Engineer: The target is a phage tail protein: MTRTKASQVTKDLIERLGEIRPDNGYLTDIKRVYGPTERVNDTDPKPYLLVRPANDSRTGAAKTQAGRVRLFEIEARFGKSNGEEELDEIHVDVLRALGFGHEAEDRKFPGLIEDEDQAIQEFAAEGRNYHSTTITIGVFYVETYN

The starting design is a 71-residue minibinder: SEEEVEKFAKMSKEEKRKRVDELIARGKKAIKEGRFDAEVWEQLLEFQKVSNQSYLHSKHRELIKLQMANN

Modelled complex:
Amino acid sequence: MTRTKASQVTKDLIERLGEIRPDNGYLTDIKRVYGPTERVNDTDPKPYLLVRPANDSRTGAAKTQAGRVRLFEIEARFGKSNGEEELDEIHVDVLRALGFGHEAEDRKFPGLIEDEDQAIQEFAAEGRNYHSTTITIGVFYVETYN
Amino acid sequence: SEEEVEKFAKMSKEEKRKRVDELIARGKKAIKEGRFDAEVWEQLLEFQKVSNQSYLHSKHRELIKLQMANN
């Protein structure tokens, strides 16, 4: 149990993305989902996800409460031996896990307000030992300030 | 409230839609008046935790976009 709603949203997102495993019907065998302050070591097994808040904005306020939207970047990293097909697969798996689409049968992540509208792929090169894709989403929540 | 969430989870599909419509109407009225009705927003989020209903998600997303447009 977290003390703030903002932290709870982040924790819930990480937990939901932890469902991405082949035995749950997903394409990708994600080894771990890292939170914003967790250390990632070079030797940690790939593929994995990194979840970080990118922006947090107020949408409305009352006396001691506010509606907020938090933008998250969800970065997937794969080893150099994987190809671009795996980047496309994790993109699909993340969207499935979050329940994107109005008619999706999967439960949507509470507060999801933004369909995935950007996936930025970066490929291994000199100085980079992994391929990655970063998917941006937004989540609405209510925070209390008293 | 926990009681309201438990009641919602047990409602029929039609009853859930009516409850959602009531909350959305309250939310829209508050937006028109320049207010933030935190109870509406909190209840919509809590209902999403106990109900896999696309109608609820769709209406909530529409209300969020309306709120953002009036900021």

How does it sit?

Analyst: Structures and binding changes alike come from a computational model, not from measurement. The binder mainly uses its third and fourth helices. Its Phe36, Trp41, Leu45 and Ile64 surround Phe140, on a target strand. Binder Gln48 and Arg61 reach a target loop at Gly111 and Asp115, while the binder's C-terminal end rests against target Thr59.

Engineer: What happens on changing binder asparagine 52 to methionine?

Analyst: That is predicted to be neutral. This loop residue gives up a hydrogen bond to the target's Glu105 backbone and contact with Arg107, and only grazes Asp106, so those contacts seem to add little. Asn52 stays.

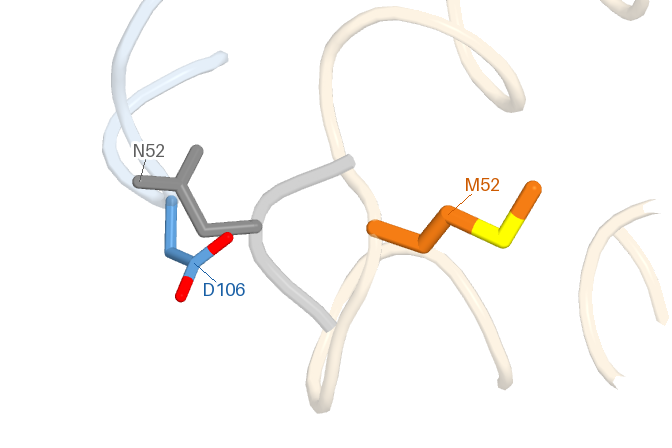
Asparagine 52 to methionine near target Asp106, with the old binder overlaid on the new pose, the old side chain gray, the new orange and target residues blue. Dashes in these pictures mark polar contacts in a single prediction; a bond that most other predictions lack is treated as absent in the text.

Engineer: And glutamate 42 to leucine, in helix 3?

Analyst: It is predicted to be tolerated, without gain, so Glu42 remains. Leucine cannot hydrogen-bond to target Gln65 as glutamate does, but it still lies against Val142, which may be enough here.

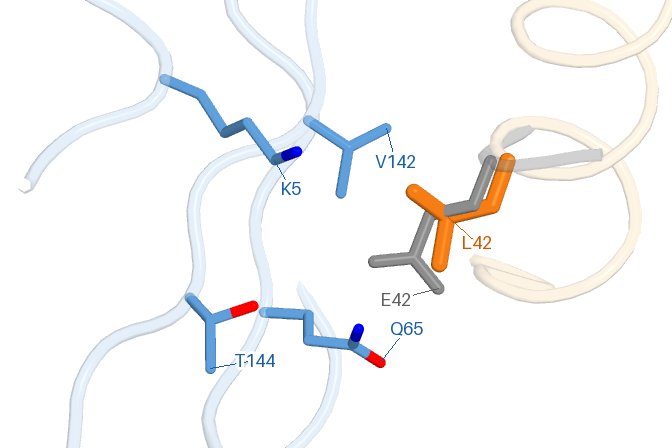
Glutamate 42 to leucine, with target Lys5, Gln65 and Val142.

Engineer: What about asparagine 71 to threonine, at the C terminus?

Analyst: The prediction is neutral. Both small polar residues touch target Thr59 and bond to its backbone. Binder Phe36 gains contact with target Val142, to no evident benefit, and the change is dropped.

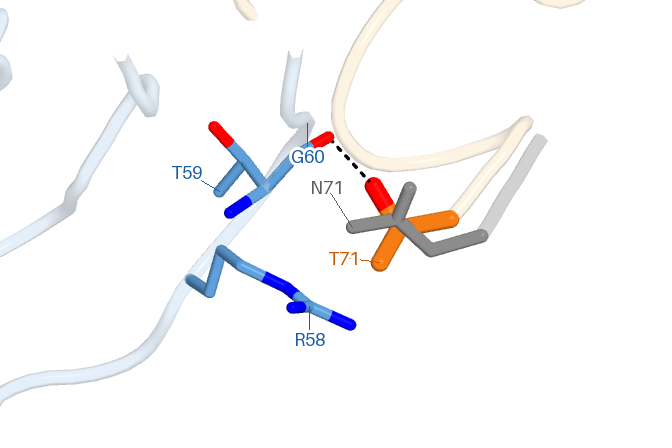
Asparagine 71 to threonine, with target Arg58, Thr59 and Gly60.

Engineer: Glutamine 67 to tyrosine, in helix 4?

Analyst: This step is predicted to be deleterious. Glutamine rests on target Thr59 and bonds to its backbone, whereas tyrosine cannot be placed reliably. Losing that bond is a possible cause.

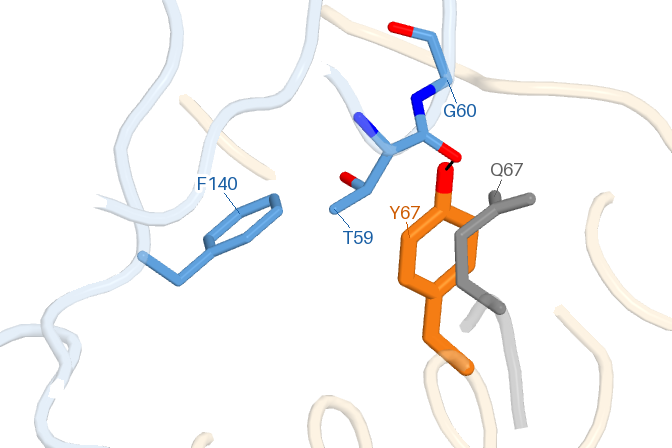
Glutamine 67 to tyrosine, with target Thr59, Gly60 and Phe140.

Engineer: How does isoleucine 64 to alanine fare, on the same helix?

Analyst: It is predicted to be beneficial, and enters the working design. Isoleucine touches target Ile113 and Phe140, alanine only Ile113. However, binder His60 now meets target Gly111 and Phe140, and binder Lys65 forms a salt bridge with target Glu114. A smaller side chain may let the helix settle closer.

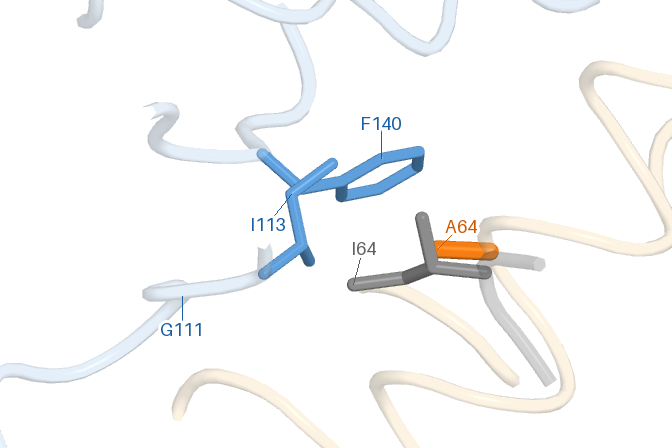
Isoleucine 64 to alanine, with target Gly111, Ile113 and Phe140.

Engineer: And phenylalanine 36 to leucine, in a loop?

Analyst: That is predicted to be severely damaging. The ring covers target Gly60, Ala61, Ala66, Gly67 and Phe140, while leucine's position is uncertain. Glycines and alanines leave a flat, exposed stretch of strand that probably suits a broad aromatic face.

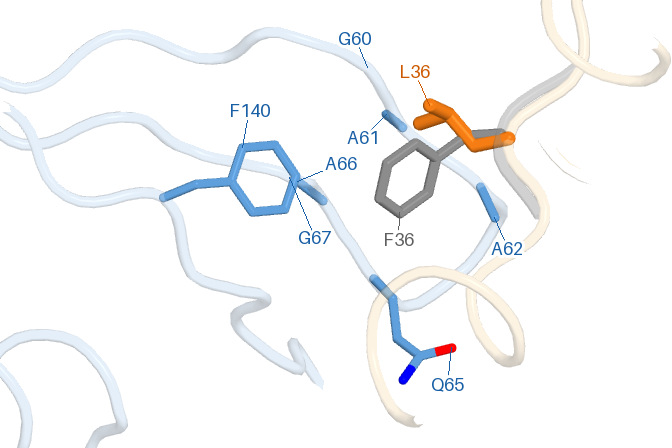
Phenylalanine 36 to leucine, overlaid on the earlier pose, with target Gly60, Ala61, Ala66, Gly67 and Phe140.

Engineer: What does leucine 45 to tyrosine do in helix 3?

Analyst: It is predicted to be strongly deleterious. The side chain leaves target Phe140 and Tyr141 for Lys5, Pro110 and Gly111. Despite added packing elsewhere, binder Gln67 also loses its bond to target Thr59. Tyrosine may be too bulky for leucine's place.

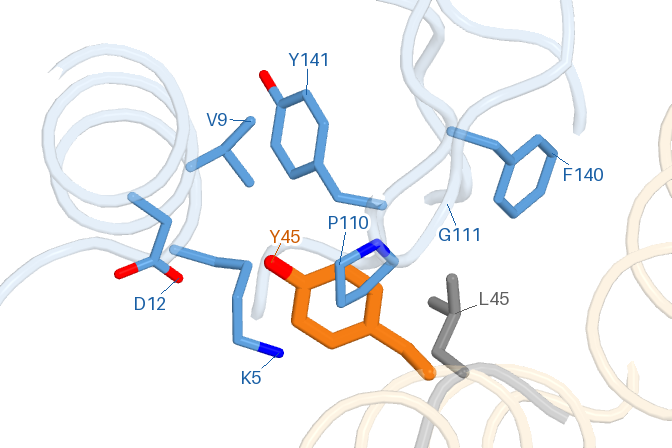
Leucine 45 to tyrosine, with target Lys5, Pro110, Gly111, Phe140 and Tyr141.

Engineer: Glutamine 48 to serine, one turn along?

Analyst: This is predicted to be very damaging too. Glutamine lies against target Pro110 and hydrogen-bonds to the Gly111 backbone. Serine has no dependable modelled position, and is probably too short to reach.

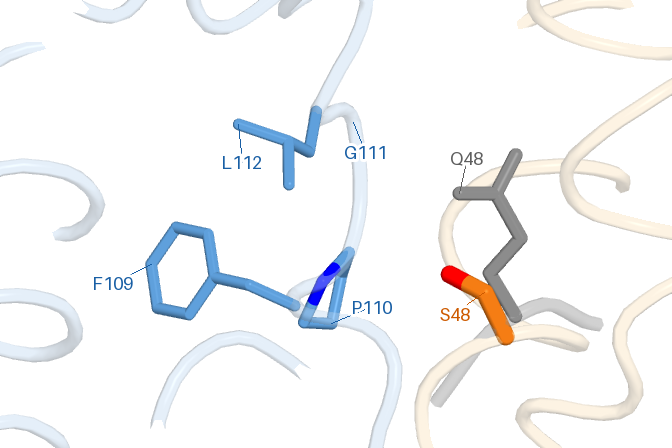
Glutamine 48 to serine, with target Pro110 and Gly111.

Engineer: What about glutamine 67 to threonine?

Analyst: The change is predicted to be strongly deleterious. Threonine's placement is unresolved, so the reason is tentative: it may miss glutamine's contact with target Thr59, and its branching near the backbone suits helices poorly.

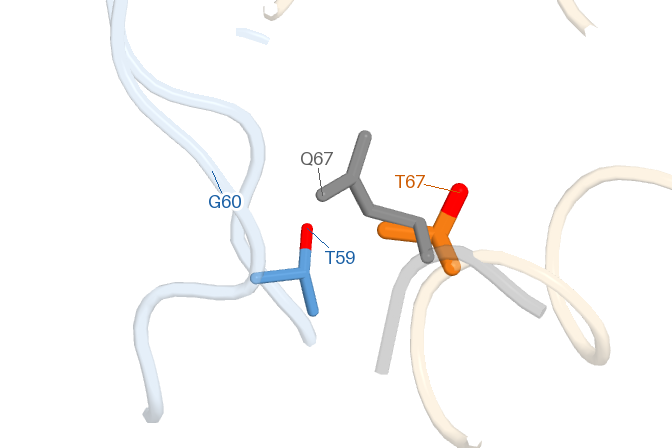
Glutamine 67 to threonine, with target Thr59 and Gly60.

Engineer: And tryptophan 41 to methionine, in helix 3?

Analyst: It is predicted to be advantageous, and joins Ala64 in the working design. Both residues touch target Phe140, but flexible methionine may let its neighbors fit better. Binder Glu42 gains a salt bridge to target Lys5, and binder Ala64 and Met68 reach target Phe140 and Val69, respectively. In exchange, binder His60 leaves target Gly111, and binder Gln67 loses its backbone bond to target Thr59.

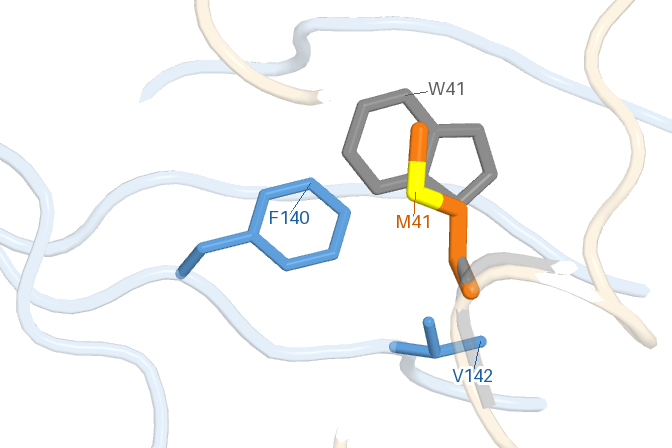
Tryptophan 41 to methionine, with target Phe140 and Val142.

Engineer: Serine 54 to glutamine, early in helix 4?

Analyst: That step is predicted to be deleterious. Neither residue makes a consistent contact with the target, so the contacts do not explain it.

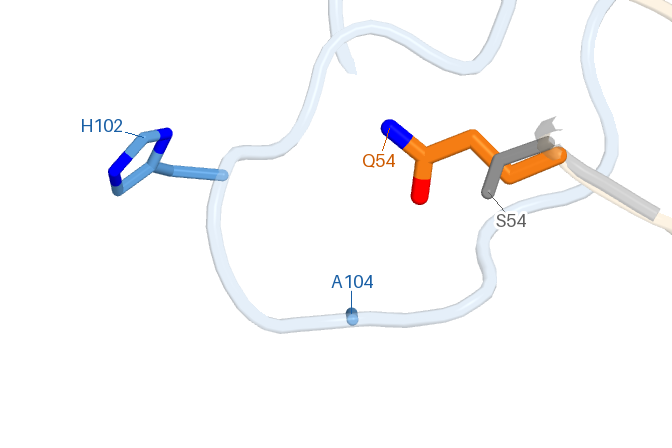
Serine 54 to glutamine, with target His102 and Ala104.

Engineer: How about leucine 45 to methionine?

Analyst: Methionine is predicted to be damaging. It keeps target Phe140 and adds Pro110 and Gly111, but loses Tyr141. Tyrosine loses that contact too, suggesting that leucine's fit against target Tyr141 matters.

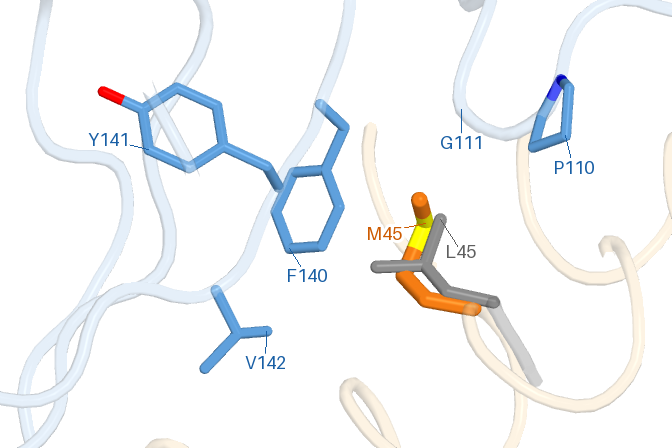
Leucine 45 to methionine, with target Pro110, Gly111, Phe140 and Tyr141.

Engineer: And glutamate 42 to histidine?

Analyst: It is predicted to be highly deleterious. The salt bridge to target Lys5 and the bond to Gln65 disappear, and histidine only brushes Val142. Leucine may be tolerated at the earlier step because it keeps that packing and has no salt bridge to lose.

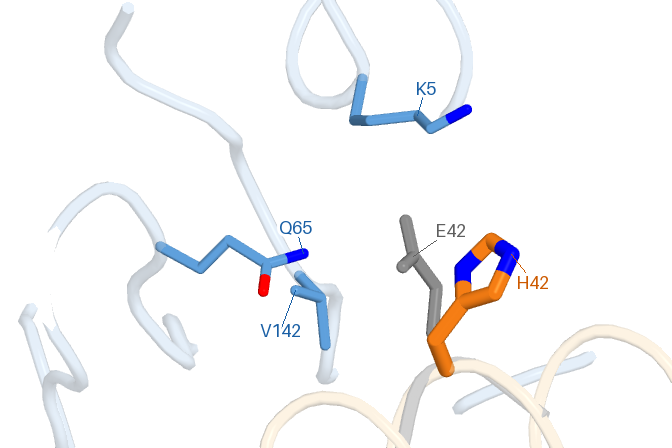
Glutamate 42 to histidine, with target Lys5, Gln65 and Val142.

Engineer: What does serine 58 to aspartate do in helix 4?

Analyst: This is predicted to be beneficial, so the working design takes Asp58. Neither residue holds a lasting target contact. Longer-range attraction to target Lys108 is conceivable, but the contacts do not establish it.

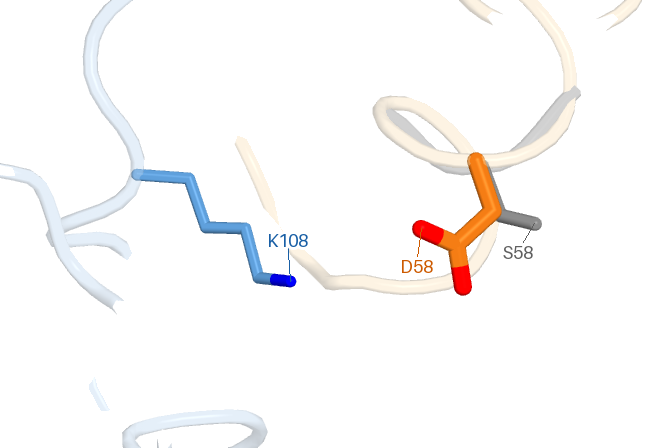
Serine 58 to aspartate, with target Lys108.

Engineer: Glutamine 67 to leucine?

Analyst: Leucine is predicted to be neutral, and is not adopted. Glutamine by now only skims target Thr59, while leucine nestles against Thr59 and Phe140. With the hydrogen bond already gone, there may be less to lose than in the tyrosine and threonine steps.

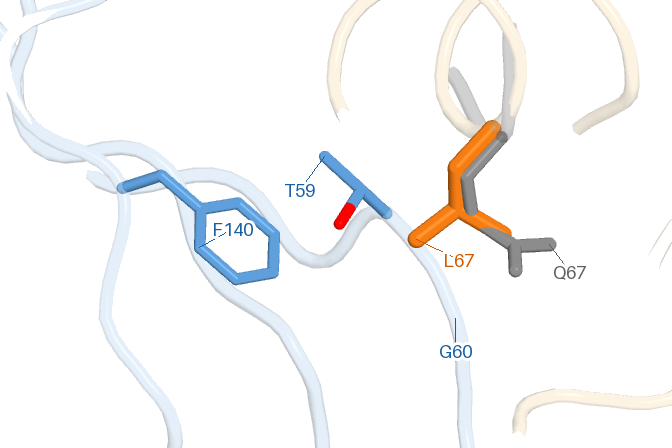
Glutamine 67 to leucine, with target Thr59, Gly60 and Phe140.

Engineer: And glutamine 48 to leucine?

Analyst: That is predicted to be deleterious. Leucine retains contact with target Pro110 but cannot bond to Gly111, and binder Lys65 loses a bond to the target's Ile113 backbone. Together with serine, this suggests the position needs both reach and a polar tip.

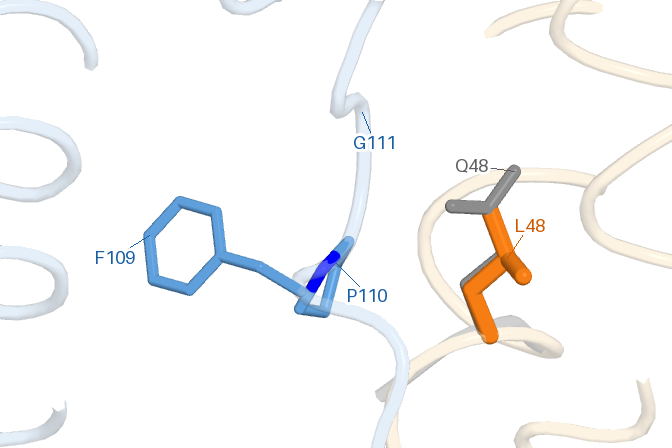
Glutamine 48 to leucine, with target Phe109, Pro110 and Gly111.

Engineer: What about asparagine 71 to glutamine?

Analyst: It is predicted to be tolerated, with no advantage, so Asn71 stays. Glutamine still touches target Thr59 but drops the bonds to the Arg58 and Thr59 backbone, which appear dispensable at this chain end.

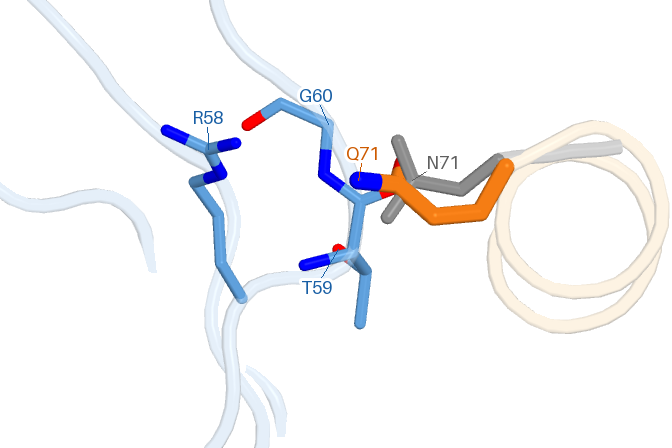
Asparagine 71 to glutamine, with target Arg58, Thr59 and Gly60.

Engineer: And serine 54 to glutamine, now with Asp58 present?

Analyst: Again it is predicted to be damaging. Serine grazes target Glu103 and Lys108, and glutamine touches His102, Glu105 and Lys108 just as lightly. Binder His57 loses its packing against target Leu112, which may contribute.

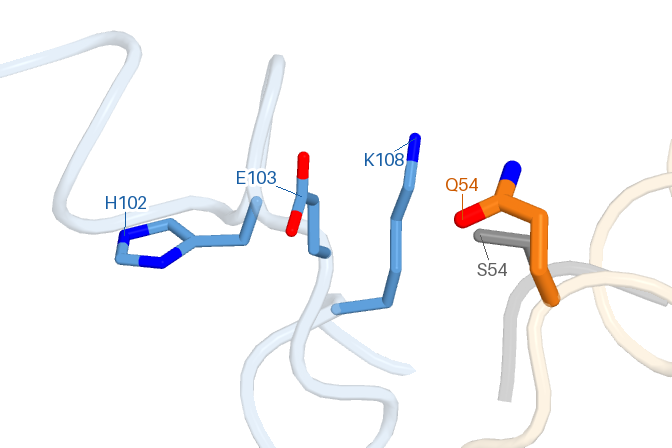
Serine 54 to glutamine, with target His102, Glu103 and Lys108.

Engineer: Which design comes out best?

Analyst: The one combining isoleucine 64 to alanine, tryptophan 41 to methionine and serine 58 to aspartate. Together they are predicted to be strongly beneficial relative to the start, with a confidently modelled interface.

Its sequence is: SEEEVEKFAKMSKEEKRKRVDELIARGKKAIKEGRFDAEVMEQLLEFQKVSNQSYLHDKHRELAKLQMANN

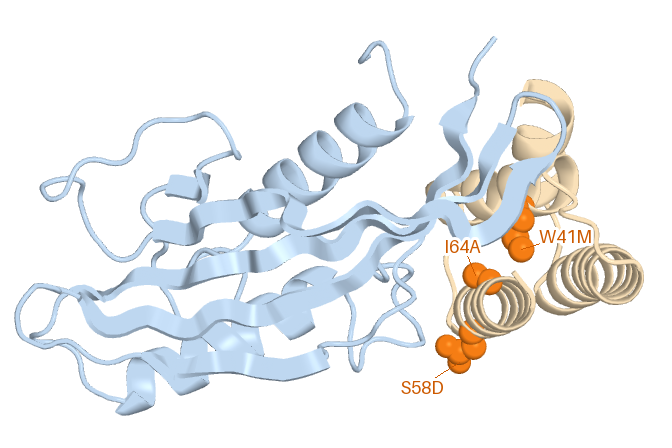
The whole final complex, with the target pale blue, the binder pale orange and side chains that differ from the start as orange spheres.

Engineer: So what does this target want from a binder?

Analyst: The predictions favor a closely fitted hydrophobic cluster around target Phe140. On the binder, that means an aromatic ring at 36 over the flat strand surface, leucine at 45 reaching target Tyr141, flexible methionine at 41 and small alanine at 64.

Around that cluster, they favor binder Gln48 bonding to the target's Gly111 backbone and binder Glu42 pairing with target Lys5. Aspartate at binder position 58 and serine at 54 are also preferred, for less clear reasons, while 52 and 71 accept the substitutions tried.

The binder changes they disfavor are leucine at 36, longer or bulkier side chains at 45, short or nonpolar ones at 48, histidine at 42, glutamine at 54, and tyrosine or threonine at 67.